The starting design is a nanobody of 123 residues, modelled against phosphoribosyl-AMP cyclohydrolase from Nitrosospira multiformis. Both the structures and the effect of each replacement come from computation rather than measurement.

Target sequence: MSDTWLNKVNWSADGLVPVVTQDAISNKVLMVAWMNPEALRLTAQTGEAHYWSRSRKKLWHKGEESGHVQKVKEIRLDCDEDVLLLVVEQVGGVACHTGRHHCFFKKLEQDQWLVTEPVIKNPEEIYGQR

Starting design: EVQLLESGGGEVQPGGSLRLSCAASGFTVSRSDMSWYRQAPGKQREWVSTILRDGETFYAESVKGRFTISRDNAKNTLYLQMSSLRAEDTAVYYCATPDEDARHDIDGYEVYWGQGTLVTVKP

This is the structural model for those sequences.
């Protein structure tokens, strides 16, 4: 069993690391989430992003229900070994529950948080299918 | 601990109005996406309305123009103002919110649910 590479990650006291997830096509940062060692192992083994839900204390397979999964292209570890970069193909092009491509859609300009990203999938269609 | 408590249900005649309340604790309503759902007897639970943390609101087609979702951030409370009520609006109404991490997912799963409040529209 090849657990050696997992132990190279500098896991926090809670056994987690933050993960920055970037779209391979647009190069936009899609989201930030957290992984534990099992989430990272599953991500590497399946080629689809798995995170750790801090509030549910459970593994979270991103997009499993809708098919809007994040197909892994690269997994990178930062210089201090305590942050991961995940480069993914975002199936469906929408990572955010607001219907936007990514979750960093409010930009600070002149002391205000301005919305700068369009809604590309109608949230009423998203919520109405639930 | 996250807790949601609905109130304001009751009996009303067709065309009448009710306001449902959802008192929240364990998180801040103004920083959360929140939704109303309903379940009629013998039917599957259905989505009614959502308010996002930035204040955007969305409605199921069956209630659009008749129901208004809102919140009072000082009271940490979500509301559903229902008007022009019809027999088909009879249901148990639930408020819900997803977990903090799942809000980044388009599949967004409601994790925390209230116990529900019954609305009956009499013939």
């Amino acid at each position: 069993m090849s657990d050696t590479w997992l132990n190279k990650v500098n896991w926090s006291a809670d056994g987690l690391v933050p993960v920055v997830t970037q779209d391979a096509i647009s190069n936009k940062v899609l989201m930030v989430a957290w992984m534990n060692p099992e989430a990272l192992r599953l991500t590497a083994q399946t080629g689809e992003a798995h995170y750790w839900s801090r509030s549910r204390k459970k593994l979270w397979h991103k997009g499993e229900e809708s098919g809007h999964v994040q197909k892994v292209k690269e997994i990178r570890l930062d210089c201090d070994e305590d942050v991961l970069l995940l480069v993914v193909e975002q199936v469906g092009g929408v990572a955010c529950h607001t219907g936007r491509h990514h979750c960093f859609f409010k930009k600070l300009e002149q002391d205000q948080w301005l919305v700068t990203e369009p809604v590309i999938k109608n949230p009423e269609e998203i919520y109405g299918q639930r | 601990e996250v807790q949601l408590l609905e109130s304001g249900g009751g009996e009303v005649q067709p065309g009448g109005s009710l306001r449902l309340s959802c008192a929240a604790s364990g998180f801040t309503v103004s920083r959360s996406d929140m939704s109303w759902y309903r379940q009629a007897p013998g039917k599957q639970r259905e989505w009614v309305s959502t308010i996002l943390r930035d204040g955007e609101t969305f409605y199921a087609e069956s209630v659009k123009g008749r129901f208004t979702i809102s919140r009072d951030n000082a009271k940490n409370t979500l509301y559903l103002q229902m008007s022009s009520l019809r027999a088909e609006d009879t249901a148990v109404y639930y408020c819900a919110t997803p977990d903090e991490d799942a809000r980044h997912d388009i599949d967004g799963y409601e994790v925390y649910w209230g116990q529900g409040t019954l609305v009956t529209v009499k013939p």

Numbering runs sequentially along each chain, without an antibody scheme. The binder's acidic CDR3 lies across the target's S53 to R56, W60 and K62 to S66, and also reaches H97 and R130. Beside it, the binder's framework residue W47 and CDR2 residues T50, L52 and F58 rest against the target helix carrying P123, E124 and Y127. This design is the first running best.

## Round 1: D107Y

The binder's D107, in CDR3, hydrogen bonds to the target backbone at E64, E65 and S66 and to the S66 side chain. With tyrosine here, predicted affinity is about the same, and the replacement is not kept. The variant has no reliable pose, so contacts cannot explain why it is tolerated.

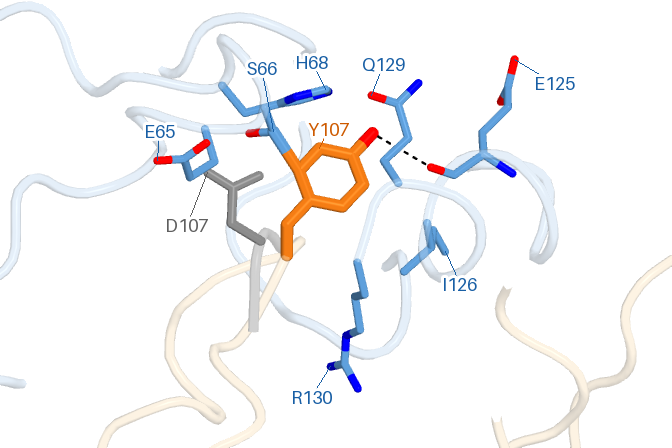
D107Y, with the old side chain in gray, the new one in orange, and target residues including E65, S66 and R130 in blue. Throughout, dashed lines are the polar contacts of just the one model drawn; only those that persist from model to model count as bonds in the text.

## Round 2: E100L

E100, in the binder's CDR3, only grazes the target's S55. Leucine leaves predicted affinity essentially unchanged, and the running best stays. L100 hydrogen bonds to S55 through its backbone, which suggests that the side chain matters little here.

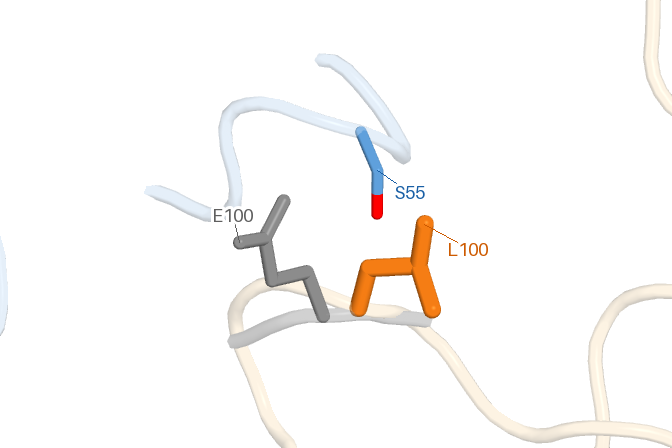
E100L beside the target's S55.

## Round 3: V111W

The binder's V111, late in CDR3, rests against the target's R56. The tryptophan variant is probably a poorer predicted binder and is set aside. The large ring may be hard to accommodate, but the pose is too uncertain to confirm this.

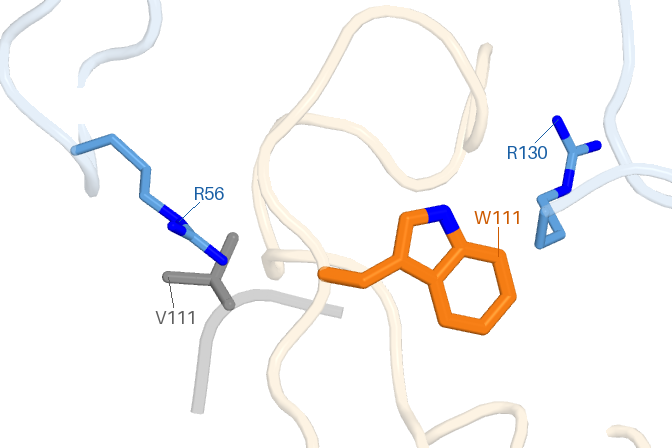
V111W with the target's R56 and R130.

## Round 4: H104G

In CDR3, the binder's H104 touches the target's M31, W60 and C103 and hydrogen bonds with V32 and K62. Removing its side chain is neither favored nor disfavored by the calculation, so histidine stays. The backbone of G104 forms hydrogen bonds with the target's H97, which may make up for the missing ring.

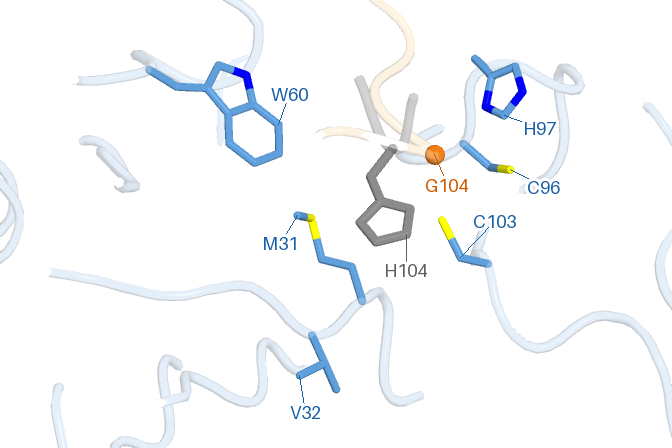
H104G among the target's M31, V32, W60, H97 and C103.

## Round 5: Y59L

Y59, in the binder's CDR2, makes only marginal contact with the target's E124. Predicted affinity increases slightly with leucine, and Y59L enters the running best.

L59 has no lasting contact with the target. Elsewhere, the binder's L52 gains contact with the target's T98, and the binder's K64 loses its salt bridge to E124. A small adjustment in how CDR2 sits is possible, though the same L52 contact appears in rounds 2 and 4 without benefit.

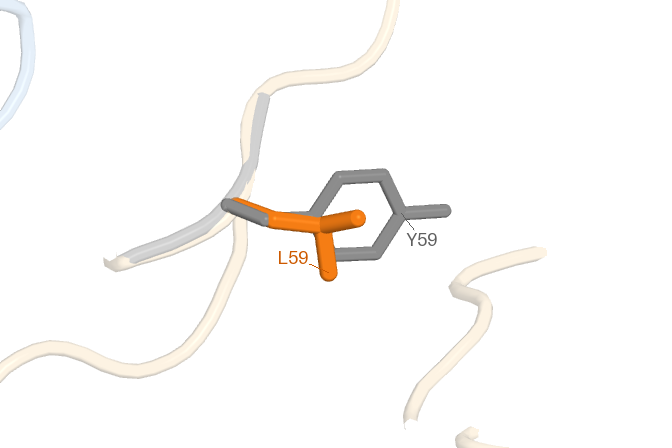
Y59L, with the old binder laid onto the new pose and no target residue near enough to draw.

## Round 6: R53I

The binder's R53, also in CDR2, has no consistent partner on the target. The isoleucine variant is expected to be a stronger binder, and the running best becomes R53I+Y59L. I53 has no consistent partner either, so the contacts leave the gain unexplained. An effect on loop shape or local charge is conceivable.

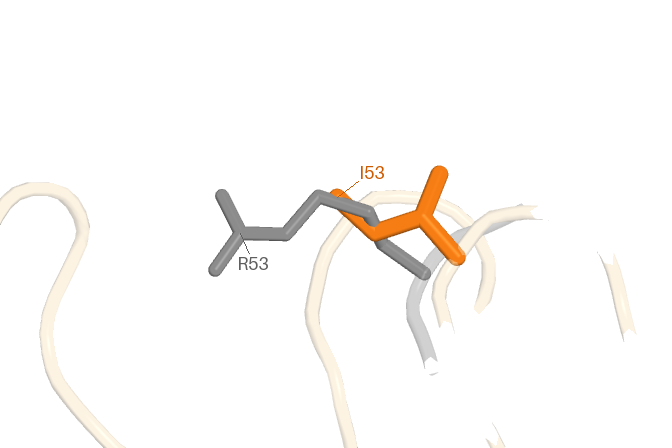
R53I, with no target residue close enough to show.

## Round 7: D107Q

In the running best, the binder's D107 still lies against the target's G63, E65 and S66, hydrogen bonding to the backbone from E64 to S66. Predicted affinity is far lower with glutamine, which is dropped.

No dependable pose emerges. A short carboxylate is well suited to accepting hydrogen bonds from backbone NH groups at the start of a helix, and a longer, neutral amide may fit poorly. That inference is incomplete, since tyrosine is tolerated in the starting design.

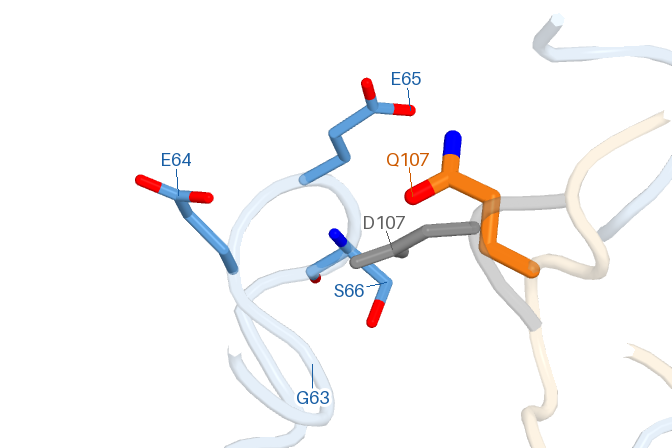
D107Q with the target's G63, E64, E65 and S66.

## Round 8: D101N

The binder's D101, in CDR3, now hydrogen bonds to the target's S53. Asparagine gives a comparable predicted binder and is not carried forward. N101 touches and hydrogen bonds to the target's S55 instead, suggesting that these serines can take a small polar partner with or without a charge.

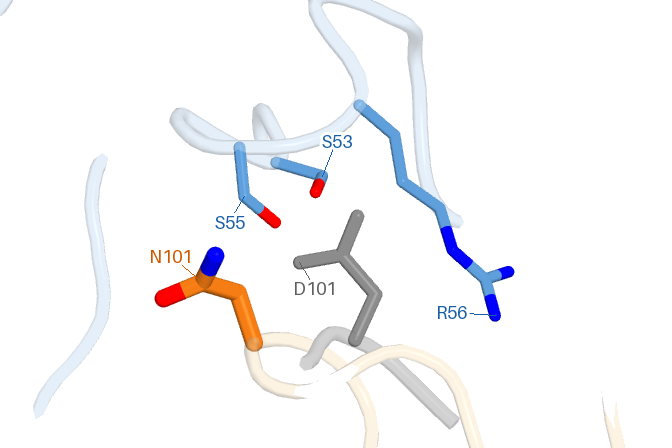
D101N near the target's S53, S55 and R56.

## Round 9: H104W

At this stage the binder's H104 holds the target only through a hydrogen bond from its own backbone to K62. Tryptophan is disfavored by the calculation, and the running best is unchanged.

W104 keeps that bond, adds one to the target's V32 backbone, and presses against the target's M31, C103 and F104. Meanwhile, the binder's D99 loses its salt bridge to the target's R56, and its I106 loses contact with the target's K121. Since glycine is tolerated in round 4, filling this space seems to offer little, and extra bulk may displace the rest of CDR3.

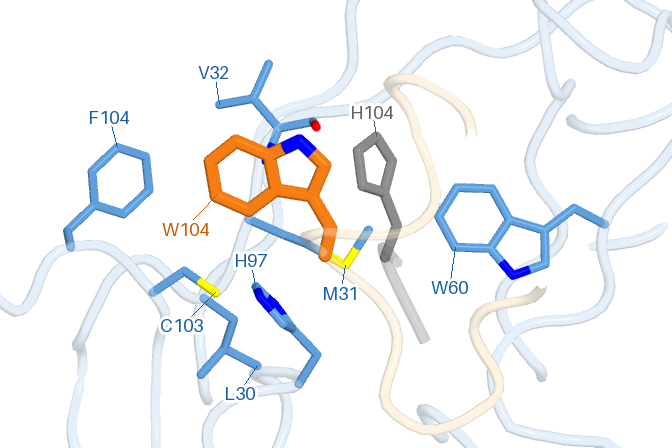
H104W among target residues including M31, V32, W60, C103 and F104.

## Round 10: D107R

This replacement puts a long, positive side chain where the binder's D107 hydrogen bonds to the target's E64 to S66 turn. Predicted affinity decreases sharply, and aspartate stays.

The variant cannot be placed with confidence. Together with glutamine, it suggests that the running best depends on the fit of aspartate to this turn. The neutral tyrosine result may reflect either the ring or the earlier sequence background.

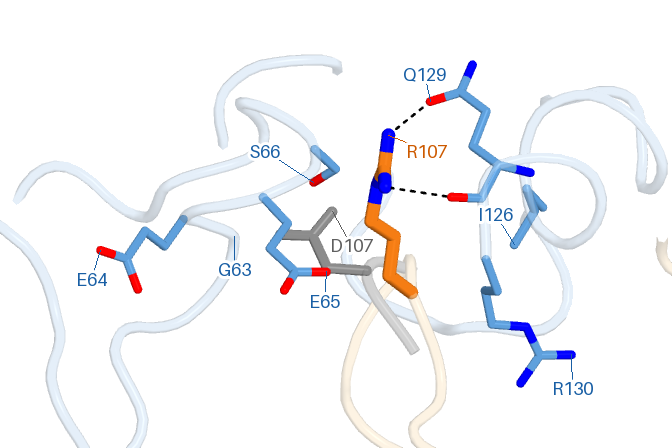
D107R with the target's G63 to S66, I126, Q129 and R130.

## Round 11: D33I

D33, in the binder's CDR1, hydrogen bonds to the target's H97. With isoleucine, the design is expected to be a weaker binder and is not kept.

I33 still touches H97, but its side chain cannot hydrogen bond. Salt bridges from the binder's E56 and D99 to the target's R100 and R56, respectively, also disappear. Nonpolar contact is apparently an inadequate substitute for a polar partner to this histidine.

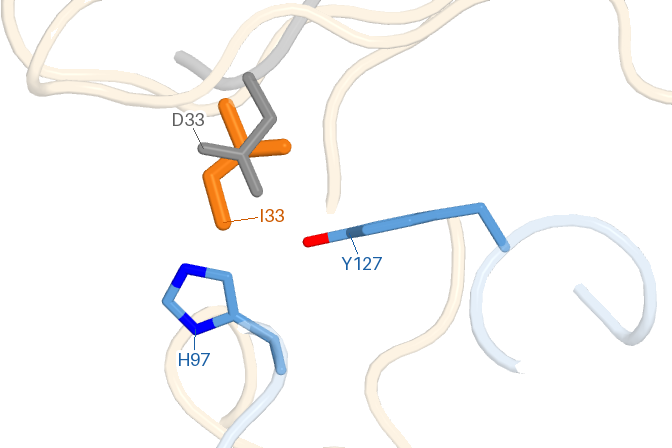
D33I with the target's H97 and Y127.

## Round 12: V29F

The binder's V29, in CDR1, makes no persistent contact with the target. Predicted affinity is higher with phenylalanine, so V29F joins the running best. F29 does not engage the target steadily either. The ring might support CDR1 by packing within the nanobody, but the interface contacts offer no explanation.

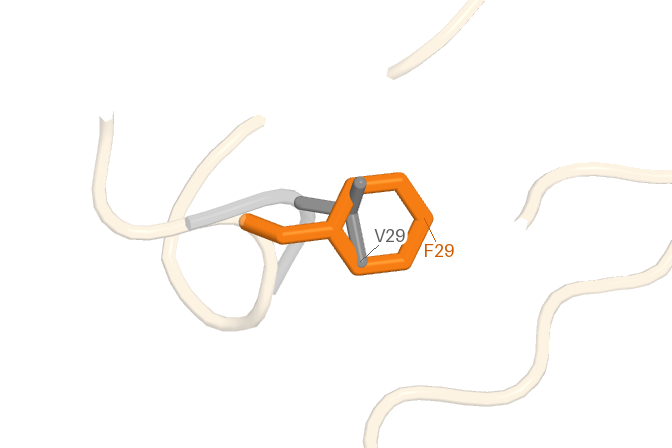
V29F, with no target residue within drawing range.

## Round 13: F58H

In CDR2, the binder's F58 now sits against the target's V119, P123 and Y127. Histidine makes a much poorer predicted binder, and phenylalanine is retained.

Of those contacts, H58 keeps only P123. The binder's W47 also loses P123, and its L52 loses the target's T98. The smaller, more polar ring probably covers this hydrophobic patch less well and loosens the packing around it.

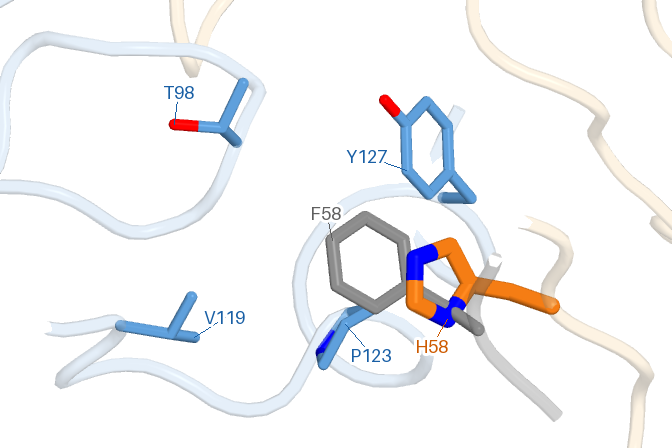
F58H with the target's T98, V119, P123 and Y127.

## Round 14: I106S

The binder's I106, in CDR3, nestles among the target's H68, V94, K121 and I126. Predicted affinity decreases with serine, so isoleucine stays. S106 hydrogen bonds with the target backbone at V94 and A95, but these bonds seem not to repay the loss of a branched nonpolar side chain in the pocket.

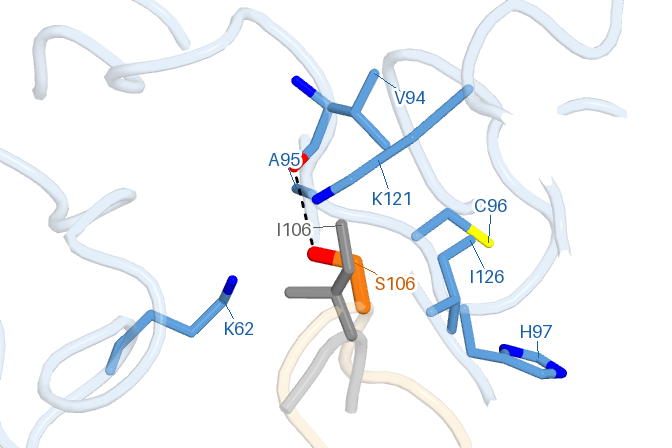
I106S among target residues including V94, A95, K121 and I126.

## The resulting design

The best design overall is V29F+R53I+Y59L: EVQLLESGGGEVQPGGSLRLSCAASGFTFSRSDMSWYRQAPGKQREWVSTILIDGETFLAESVKGRFTISRDNAKNTLYLQMSSLRAEDTAVYYCATPDEDARHDIDGYEVYWGQGTLVTVKP

Its predicted affinity is far higher than that of the starting design, and its interface is modelled with moderate confidence. None of the three new residues touches the target steadily, so their benefit is presumably indirect.

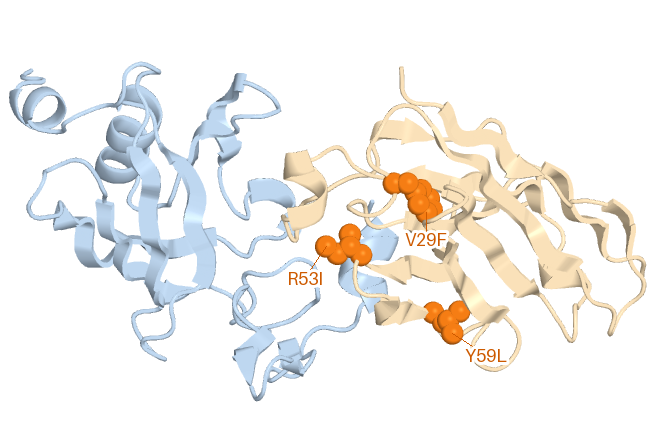
The final complex, with the target in pale blue, the binder in pale orange and the side chains of V29F+R53I+Y59L as orange spheres.

## What this target wants from a binder

The predictions favor two nonpolar anchors on the binder. One is a hydrophobic aromatic ring at position 58, working with W47 against the target's V119, P123 and Y127 patch. The other is a branched aliphatic side chain at 106, between the target's H68, V94, K121 and I126. They also favor aspartate at binder position 33 for the target's H97, and at 107 for its E64 to S66 turn.

Binder positions 100 and 101 appear more forgiving, and 104 tolerates glycine. Away from direct contact, the calculation prefers F29, I53 and, slightly, L59 in the binder. It argues most strongly against histidine at 58 and glutamine or arginine at 107. It also disfavors serine at 106, isoleucine at 33, and tryptophan at 104 and probably at 111.